The binder covers a patch of loops on an endoribonuclease L-PSP/chorismate mutase-like domain-containing protein. This surface is largely nonpolar, rich in prolines, leucines and aromatic rings, with a few polar side chains among them.

Target sequence: MTTLTGRAGVAGYGDHSVTAHLPLRHGGVVVESRIQARGLYLPPPLRLPADAPMPFAWARRFGDRVHISGHGPQAPDGNPAGPFGRVGIEVSPDEARQSARLALLAVLGSLKREIGDLGRVAAWLRLEGFVLTAAGFDRATTVVAAASELLVDLFGPETGRHARTAVGVTATPLNSPVVIAAEVALRT

Starting binder, a helical miniprotein of 67 residues: MTTKERYEAAFARLIARGVDPEVIARLEREVNEKFGDDAEKVFSEALDRAGDDQTFLALLQAIVIYA

Predicted structure:
């Protein structure tokens, strides 16, 4: 079945057209379309004032693996996004779950810049979640789960299924409540 | 307003909202030490890009720790 005549709706699994040699938008894994449909954004890279250089990469590809640095939440303009502080004191768990989603979207932004097309991801191998916690806050895994849920929602249960670290820490860059790092394998 | 007047006003507002003055003093010192003659450009660009005082503070922290 071709998709040149447009897009089958969500309910139209058994569509009709010849699509084998054209990009599939309906029913396929088109992550960017899913992001847009949910009203989400991929932020541009964090840019330092005065174009100051950084001694590391936000994403580094070697062969069919991409290693993605720890990202905090970013606003649509790429600036760090609040709230800032320790989960359980300055930042509520619900706010932190939203910060985790934004941090994941920042990871996706850097990944897309490195590989061009998020559809190239064969598997999310590892997601590392670091939560800036008050002493005694023991729900870091619940906070990181917001990012895990979004990842599986965007990439599906096979590609989006990942190994995970989810821990509390005493400090993060910029006092961000959540930092997310990851590793993916690309389709060959 | 000069760049210095602008960022001192932002710092004063942050302190009034509960940010530790020593955190701010250290951060200002670190920017000046790290960037020397370019520090005013760093402050000015951070002010221009930030939509609020917390974002301004975060951008200064970012350049100190990542640059």
């Amino acid at each position: 079945m071709t998709t040149l005549t447009g897009r089958a709706g969500v309910a139209g699994y058994g569509d009709h057209s010849v699509t084998a040699h054209l990009p599939l938008r309906h029913g396929g894994v088109v992550v960017e379309s899913r992001i847009q449909a949910r009203g989400l954004y991929l932020p541009p890279p964090l840019r330092l004032p005065a174009d100051a250089p950084m001694p590391f990469a936000w994403a580094r590809r070697f062969g069919d693996r991409v290693h993605i640095s720890g990202h905090g939440p970013q606003a649509p303009d790429g600036n760090p996004a609040g709230p800032f502080g320790r989960v359980g004191i300055e930042v509520s768990p619900d706010e932190a779950r939203q910060s985790a989603r934004l941090a994941l979207l920042a990871v996706l932004g850097s990944l897309k810049r490195e590989i061009g097309d998020l559809g190239r991801v064969a598997a999310w191998l590892r997601l590392e979640g670091f939560v800036l916690t008050a002493a005694g806050f023991d729900r870091a895994t619940t906070v990181v789960a917001a990012a895990s849920e979004l990842l599986v929602d965007l990439f599906g249960p096979e590609t989006g299924r990942h190994a995970r670290t989810a821990v509390g820490v005493t400090a993060t860059p910029l006092n961000s409540p959540v930092v997310i790092a990851a590793e993916v394998a690309l389709r060959t | 307003m000069t760049t210095k007047e602008r960022y001192e006003a932002a710092f004063a507002r942050l302190i009034a909202r509960g940010v530790d003055p020593e955190v701010i003093a250290r951060l200002e010192r670190e920017v000046n030490e790290k960037f020397g003659d370019d520090a005013e450009k760093v402050f000015s660009e951070a002010l221009d890009r930030a939509g609020d005082d917390q974002t301004f503070l975060a951008l200064l922290q970012a350049i100190v720790i990542y640059a």

The binder's third helix lies along target R47 to A50, while its fourth runs from target N79, P80 and F84 past L174 to a hydrophobic cluster around F56 and W58. All structures here are modeled, and every statement about binding is a computed prediction rather than a measurement. Each candidate is built on the best design so far, called the reference, and compared with it.

## Candidate 1: Q54→W

Q54→W, in the binder's fourth helix, is predicted to diminish binding. The glutamine only grazes target F84, and tryptophan, although it could in principle stack against that ring, finds no lasting contact. The starting design remains the reference.

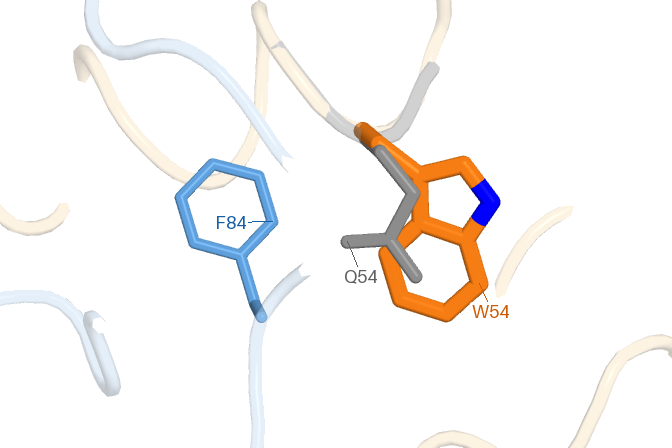
Q54→W beside target F84, with the old side chain in gray, the new one in orange and the target in blue. These views use one predicted model apiece and draw its polar contacts as dashes; the text follows the consensus of the predictions, so the two can differ.

## Candidate 2: R49→M/T55→V

With R49→M/T55→V, predicted affinity is higher. In the third helix, the arginine lies against target R47 and hydrogen-bonds to its backbone and to target N79. Methionine gives up the side-chain bonds, keeps the backbone bond to N79, and spreads across target R47, L48 and P49. Valine, like threonine, rests on N79.

The added nonpolar packing may outweigh the lost bonds and the contacts shed by binder F35, K41 and I65, though neither substitution can be credited alone. Both carry forward in the new reference.

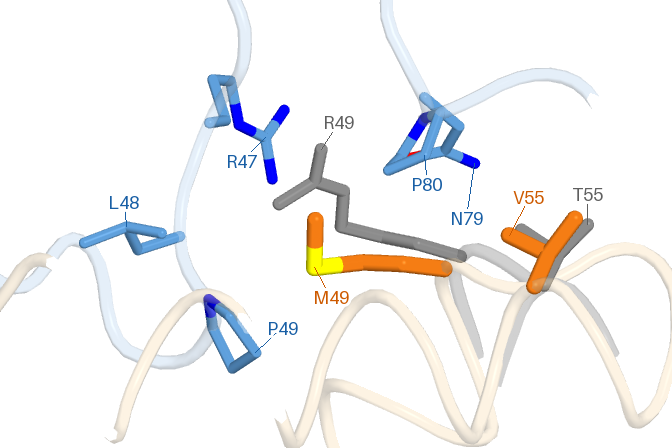
R49→M/T55→V with target R47, L48, P49, N79 and P80.

## Candidate 3: A46→L

A46→L is predicted to destabilize the complex severely. This third-helix alanine sits directly against target P49, and with leucine the binder can no longer be placed reliably. There is probably room for little more than a methyl group.

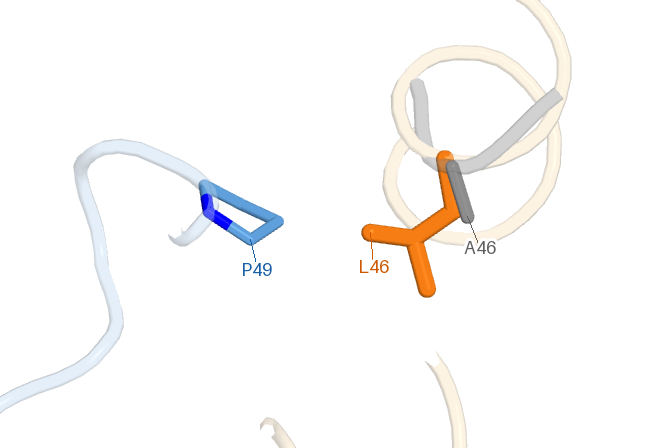
A46→L next to target P49.

## Candidate 4: V42→F

Predicted binding is reduced by V42→F, one turn earlier in that helix. Valine just brushes target P49 and A50. Phenylalanine does settle onto P49, but binder I63 loses target A52 and binder Y66 loses target W58, suggesting that the ring nudges the fourth helix out of position.

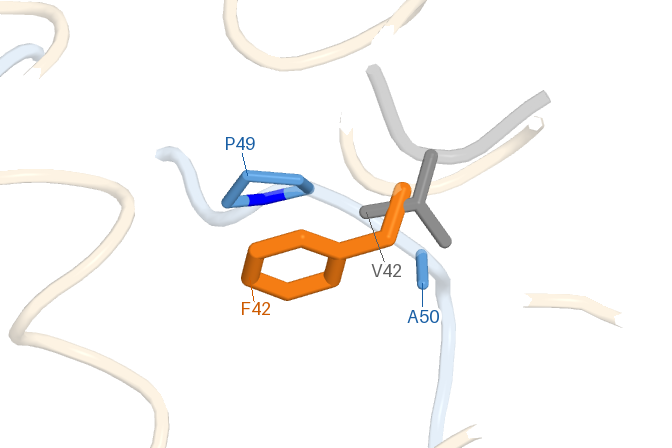
V42→F with target P49 and A50.

## Candidate 5: A62→W/Y66→M

The fourth-helix pair A62→W/Y66→M gives much lower predicted affinity. In the reference, the alanine meets target L174, and the tyrosine nestles among target L46, M54, F56 and W58. The candidate has no dependable bound arrangement. Crowding by tryptophan, loss of the tyrosine ring, or both could be responsible.

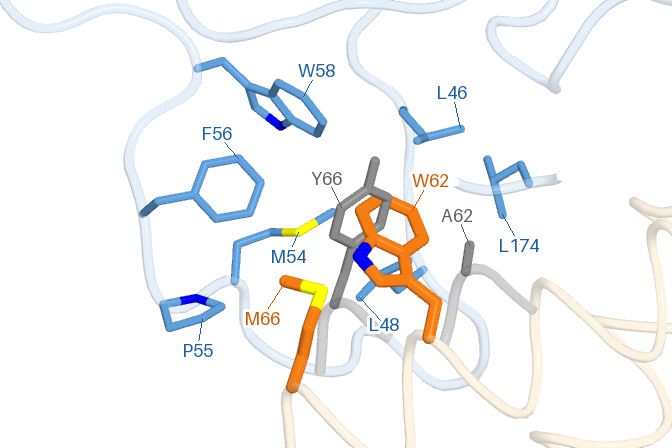
A62→W/Y66→M among target L46, L48, M54, P55, F56, W58 and L174.

## Candidate 6: A58→E/Y66→G

A58→E/Y66→G is predicted to diminish binding sharply, and the binder's position becomes uncertain. Glutamate puts a charge where alanine touches the nonpolar target P80 and F84, while glycine removes the ring that fills the target's hydrophobic cluster. Either could plausibly do the damage.

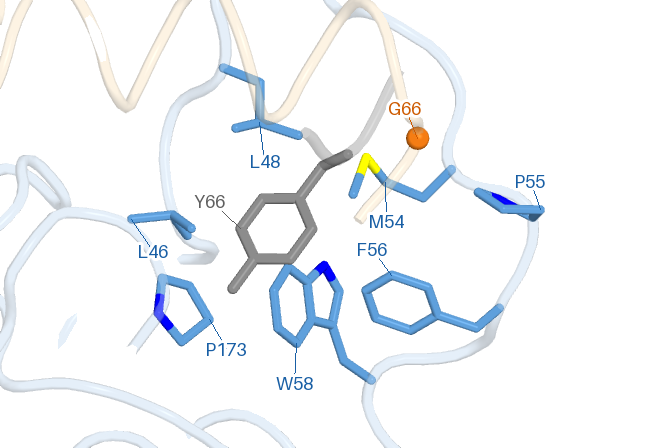
Y66→G with target L46, L48, M54, P55, F56, W58 and P173.

## Candidate 7: A50→I/Q61→F

Predicted affinity is far lower with A50→I/Q61→F. Binder A50, in a loop, scarcely reaches target N79, and Q61, in the fourth helix, leans on target L174. With both enlarged and more hydrophobic, no convincing complex emerges. The old contacts do not reveal why.

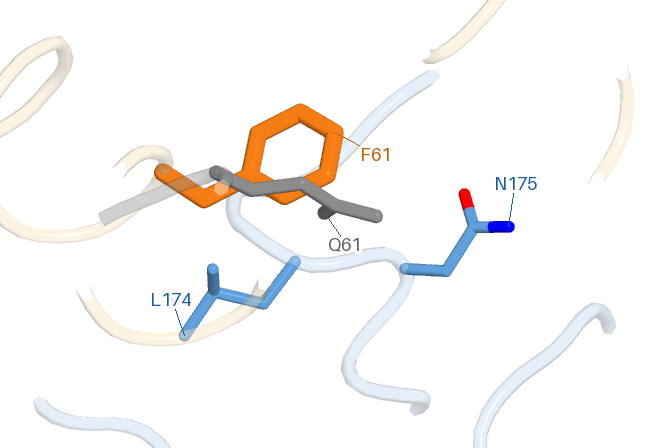
Q61→F beside target L174 and N175.

## Candidate 8: A58→G/I65→T

A58→G/I65→T greatly reduces predicted binding. Glycine gives up alanine's packing against target P80 and F84, and threonine fails to hold isoleucine's contact with target P173. Elsewhere on the binder, V55 shifts from target N79 to F84, Q61 loses target L174, and Y66 loses target L46. The fourth helix seems to sit differently, perhaps because both new residues offer less nonpolar surface and favor helices less.

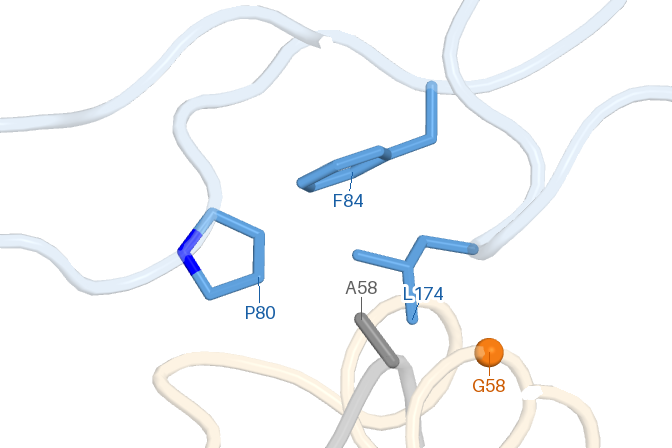
A58→G with target P80, F84 and L174.

## Candidate 9: V42→L

For V42→L, predicted affinity is lower. Leucine makes fuller contact with target P49 and A50 than valine does, yet binder I63 again parts from target A52. As with phenylalanine, a local gain appears to cost packing nearby.

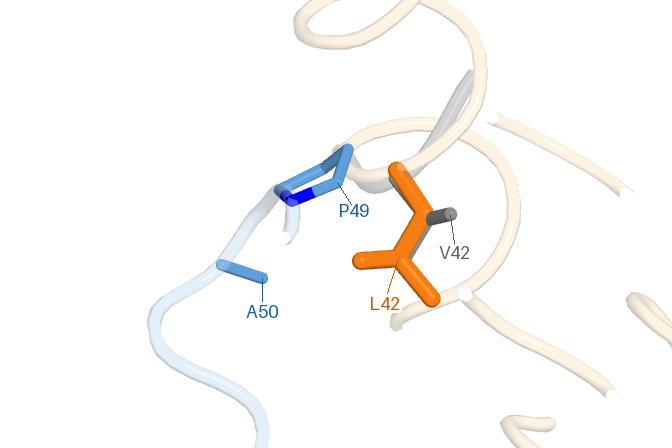
V42→L alongside target P49 and A50.

## Candidate 10: E45→F

E45→F is predicted to destabilize the complex substantially. The third-helix glutamate lies over target P49 and A50 and hydrogen-bonds to the backbone of that alanine. A phenylalanine side chain cannot form this bond, which may be why the binder finds no well-defined position.

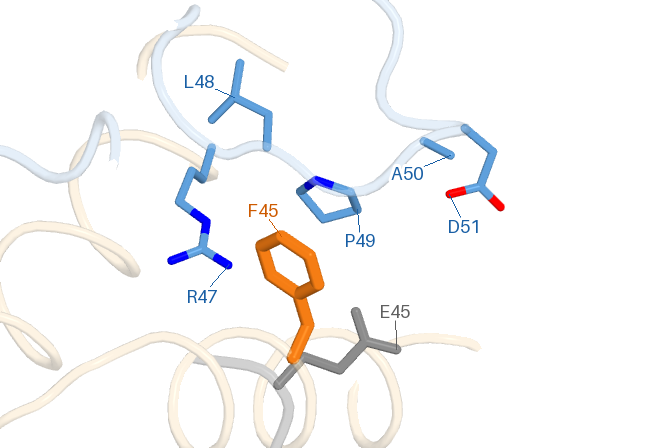
E45→F with target R47, L48, P49, A50 and D51.

## Candidate 11: Q54→E

Predicted binding is essentially unchanged by Q54→E. In the current reference the glutamine rests against target F84, and the similarly shaped glutamate does the same. The charge seems tolerated, but the substitution is not carried forward.

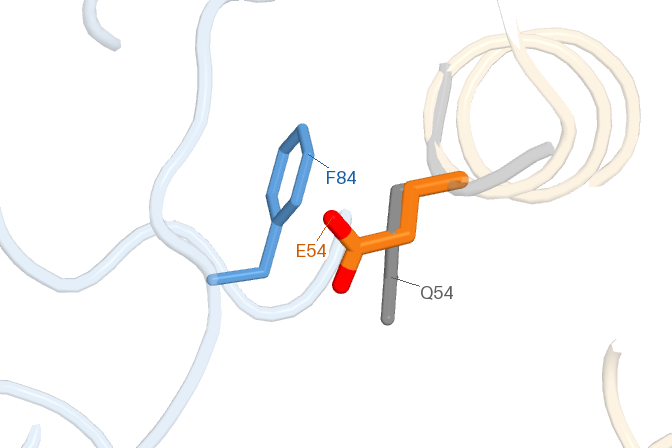
Q54→E next to target F84.

## Candidate 12: L59→E

With L59→E, predicted affinity is much lower. The fourth-helix leucine presses against target P80, and replacing it leaves no reliable model of the complex. A likely reason is the cost of stripping water from a carboxylate beside a nonpolar proline ring.

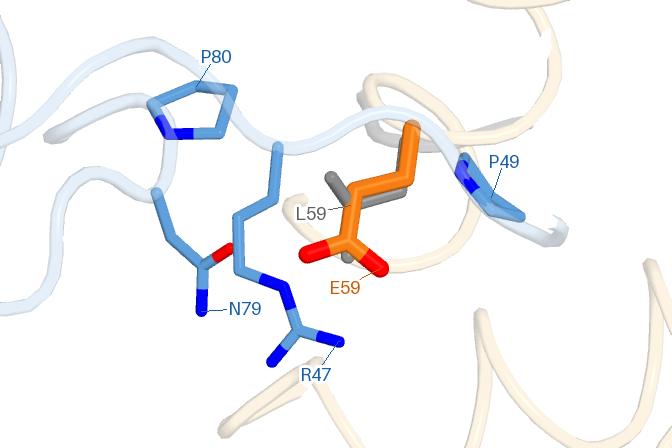
L59→E among target R47, P49, N79 and P80.

## Candidate 13: V42→W

V42→W is predicted to diminish binding greatly. Tryptophan engages target P49, which valine only skims, and binder F35 gains target A50. However, binder I63 loses target A52 and binder Y66 loses target L46. All three larger residues at position 42 break the same I63 contact, and the largest fares worst, which points to a size limit.

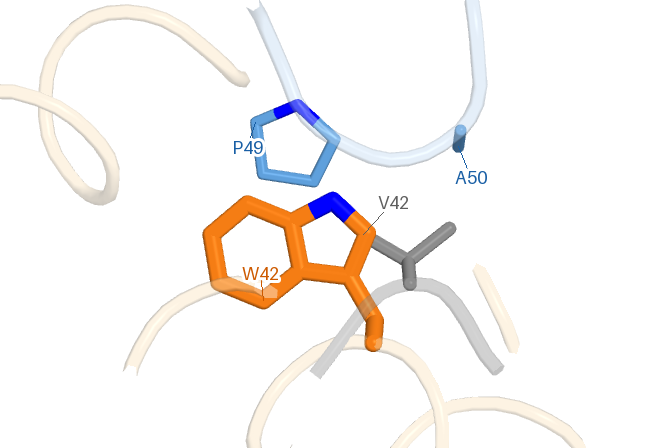
V42→W with target P49 and A50.

## Candidate 14: Q61→R

Q61→R is predicted to boost binding. Glutamine contacts target L174, whereas arginine keeps that contact and extends to target N175. Its long aliphatic stem and polar tip plausibly suit a leucine next to an asparagine. This candidate becomes the reference.

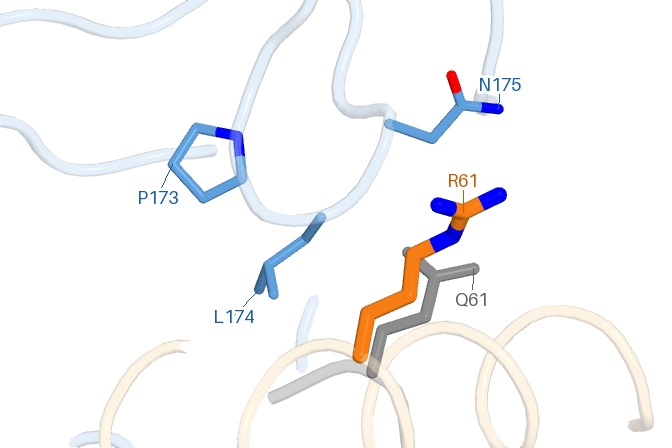
Q61→R beside target P173, L174 and N175.

## Candidate 15: A58→I/I63→L

Predicted binding is strongly reduced with A58→I/I63→L. Position 58 still touches target P80 and F84, while position 63 keeps target P49 but trades A52 for L48. Binder L59 slides from target P80 to N79, and binder R61 loses target N175, although binder I65 gains target L174. The altered shapes may shift the fourth helix, but their effects cannot be separated.

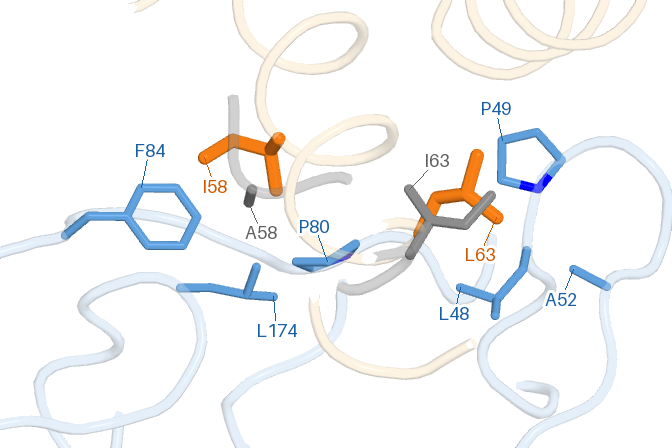
A58→I/I63→L with target L48, P49, A52, P80, F84 and L174.

## Candidate 16: F35→L

F35→L, in the second helix, is predicted to destabilize the complex. Neither side chain touches the target consistently, yet binder I63 loses target A52 and binder Y66 loses target L46. The effect is presumably indirect, with phenylalanine helping to support the binding helices.

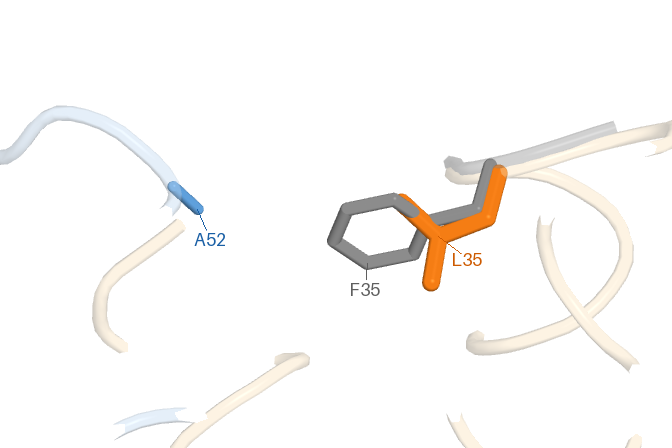
F35→L shown with target A52.

## The resulting design

The best design overall is candidate 14, which carries R49→M/T55→V/Q61→R. Its predicted affinity is much higher than that of the starting binder, and its interface is modeled with confidence.

Final sequence: MTTKERYEAAFARLIARGVDPEVIARLEREVNEKFGDDAEKVFSEALDMAGDDQVFLALLRAIVIYA

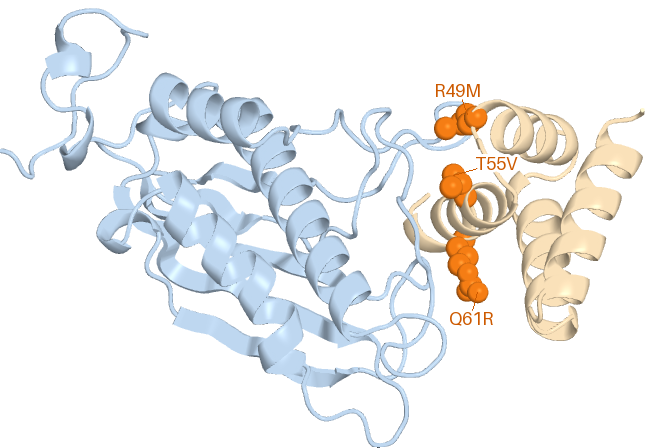
The whole final complex, with the target in pale blue, the binder in pale orange and the substituted side chains as orange spheres.

On the binder's third helix, the predictions favor a close fit around target P49: a compact V42, a small A46, and E45 to hydrogen-bond with the target backbone. The nonpolar M49 and V55 are favored as a pair.

On the fourth helix, they favor a small A58 and a hydrophobic L59 against target P80, and the long, polar-tipped R61 across target L174 and N175. Binder A62, I63 and I65 continue the nonpolar face, and the aromatic Y66 fills the cluster around target F56 and W58, although evidence for these four and A58 comes only from paired substitutions. Binder position 54 accepts glutamine or glutamate.

The predictions argue against extra bulk at binder positions 42, 46 and 54, a negative charge at 59, a ring in place of E45, and trimming F35 or Y66. On these loops, a new contact seems to help only when the main packing along both helices survives.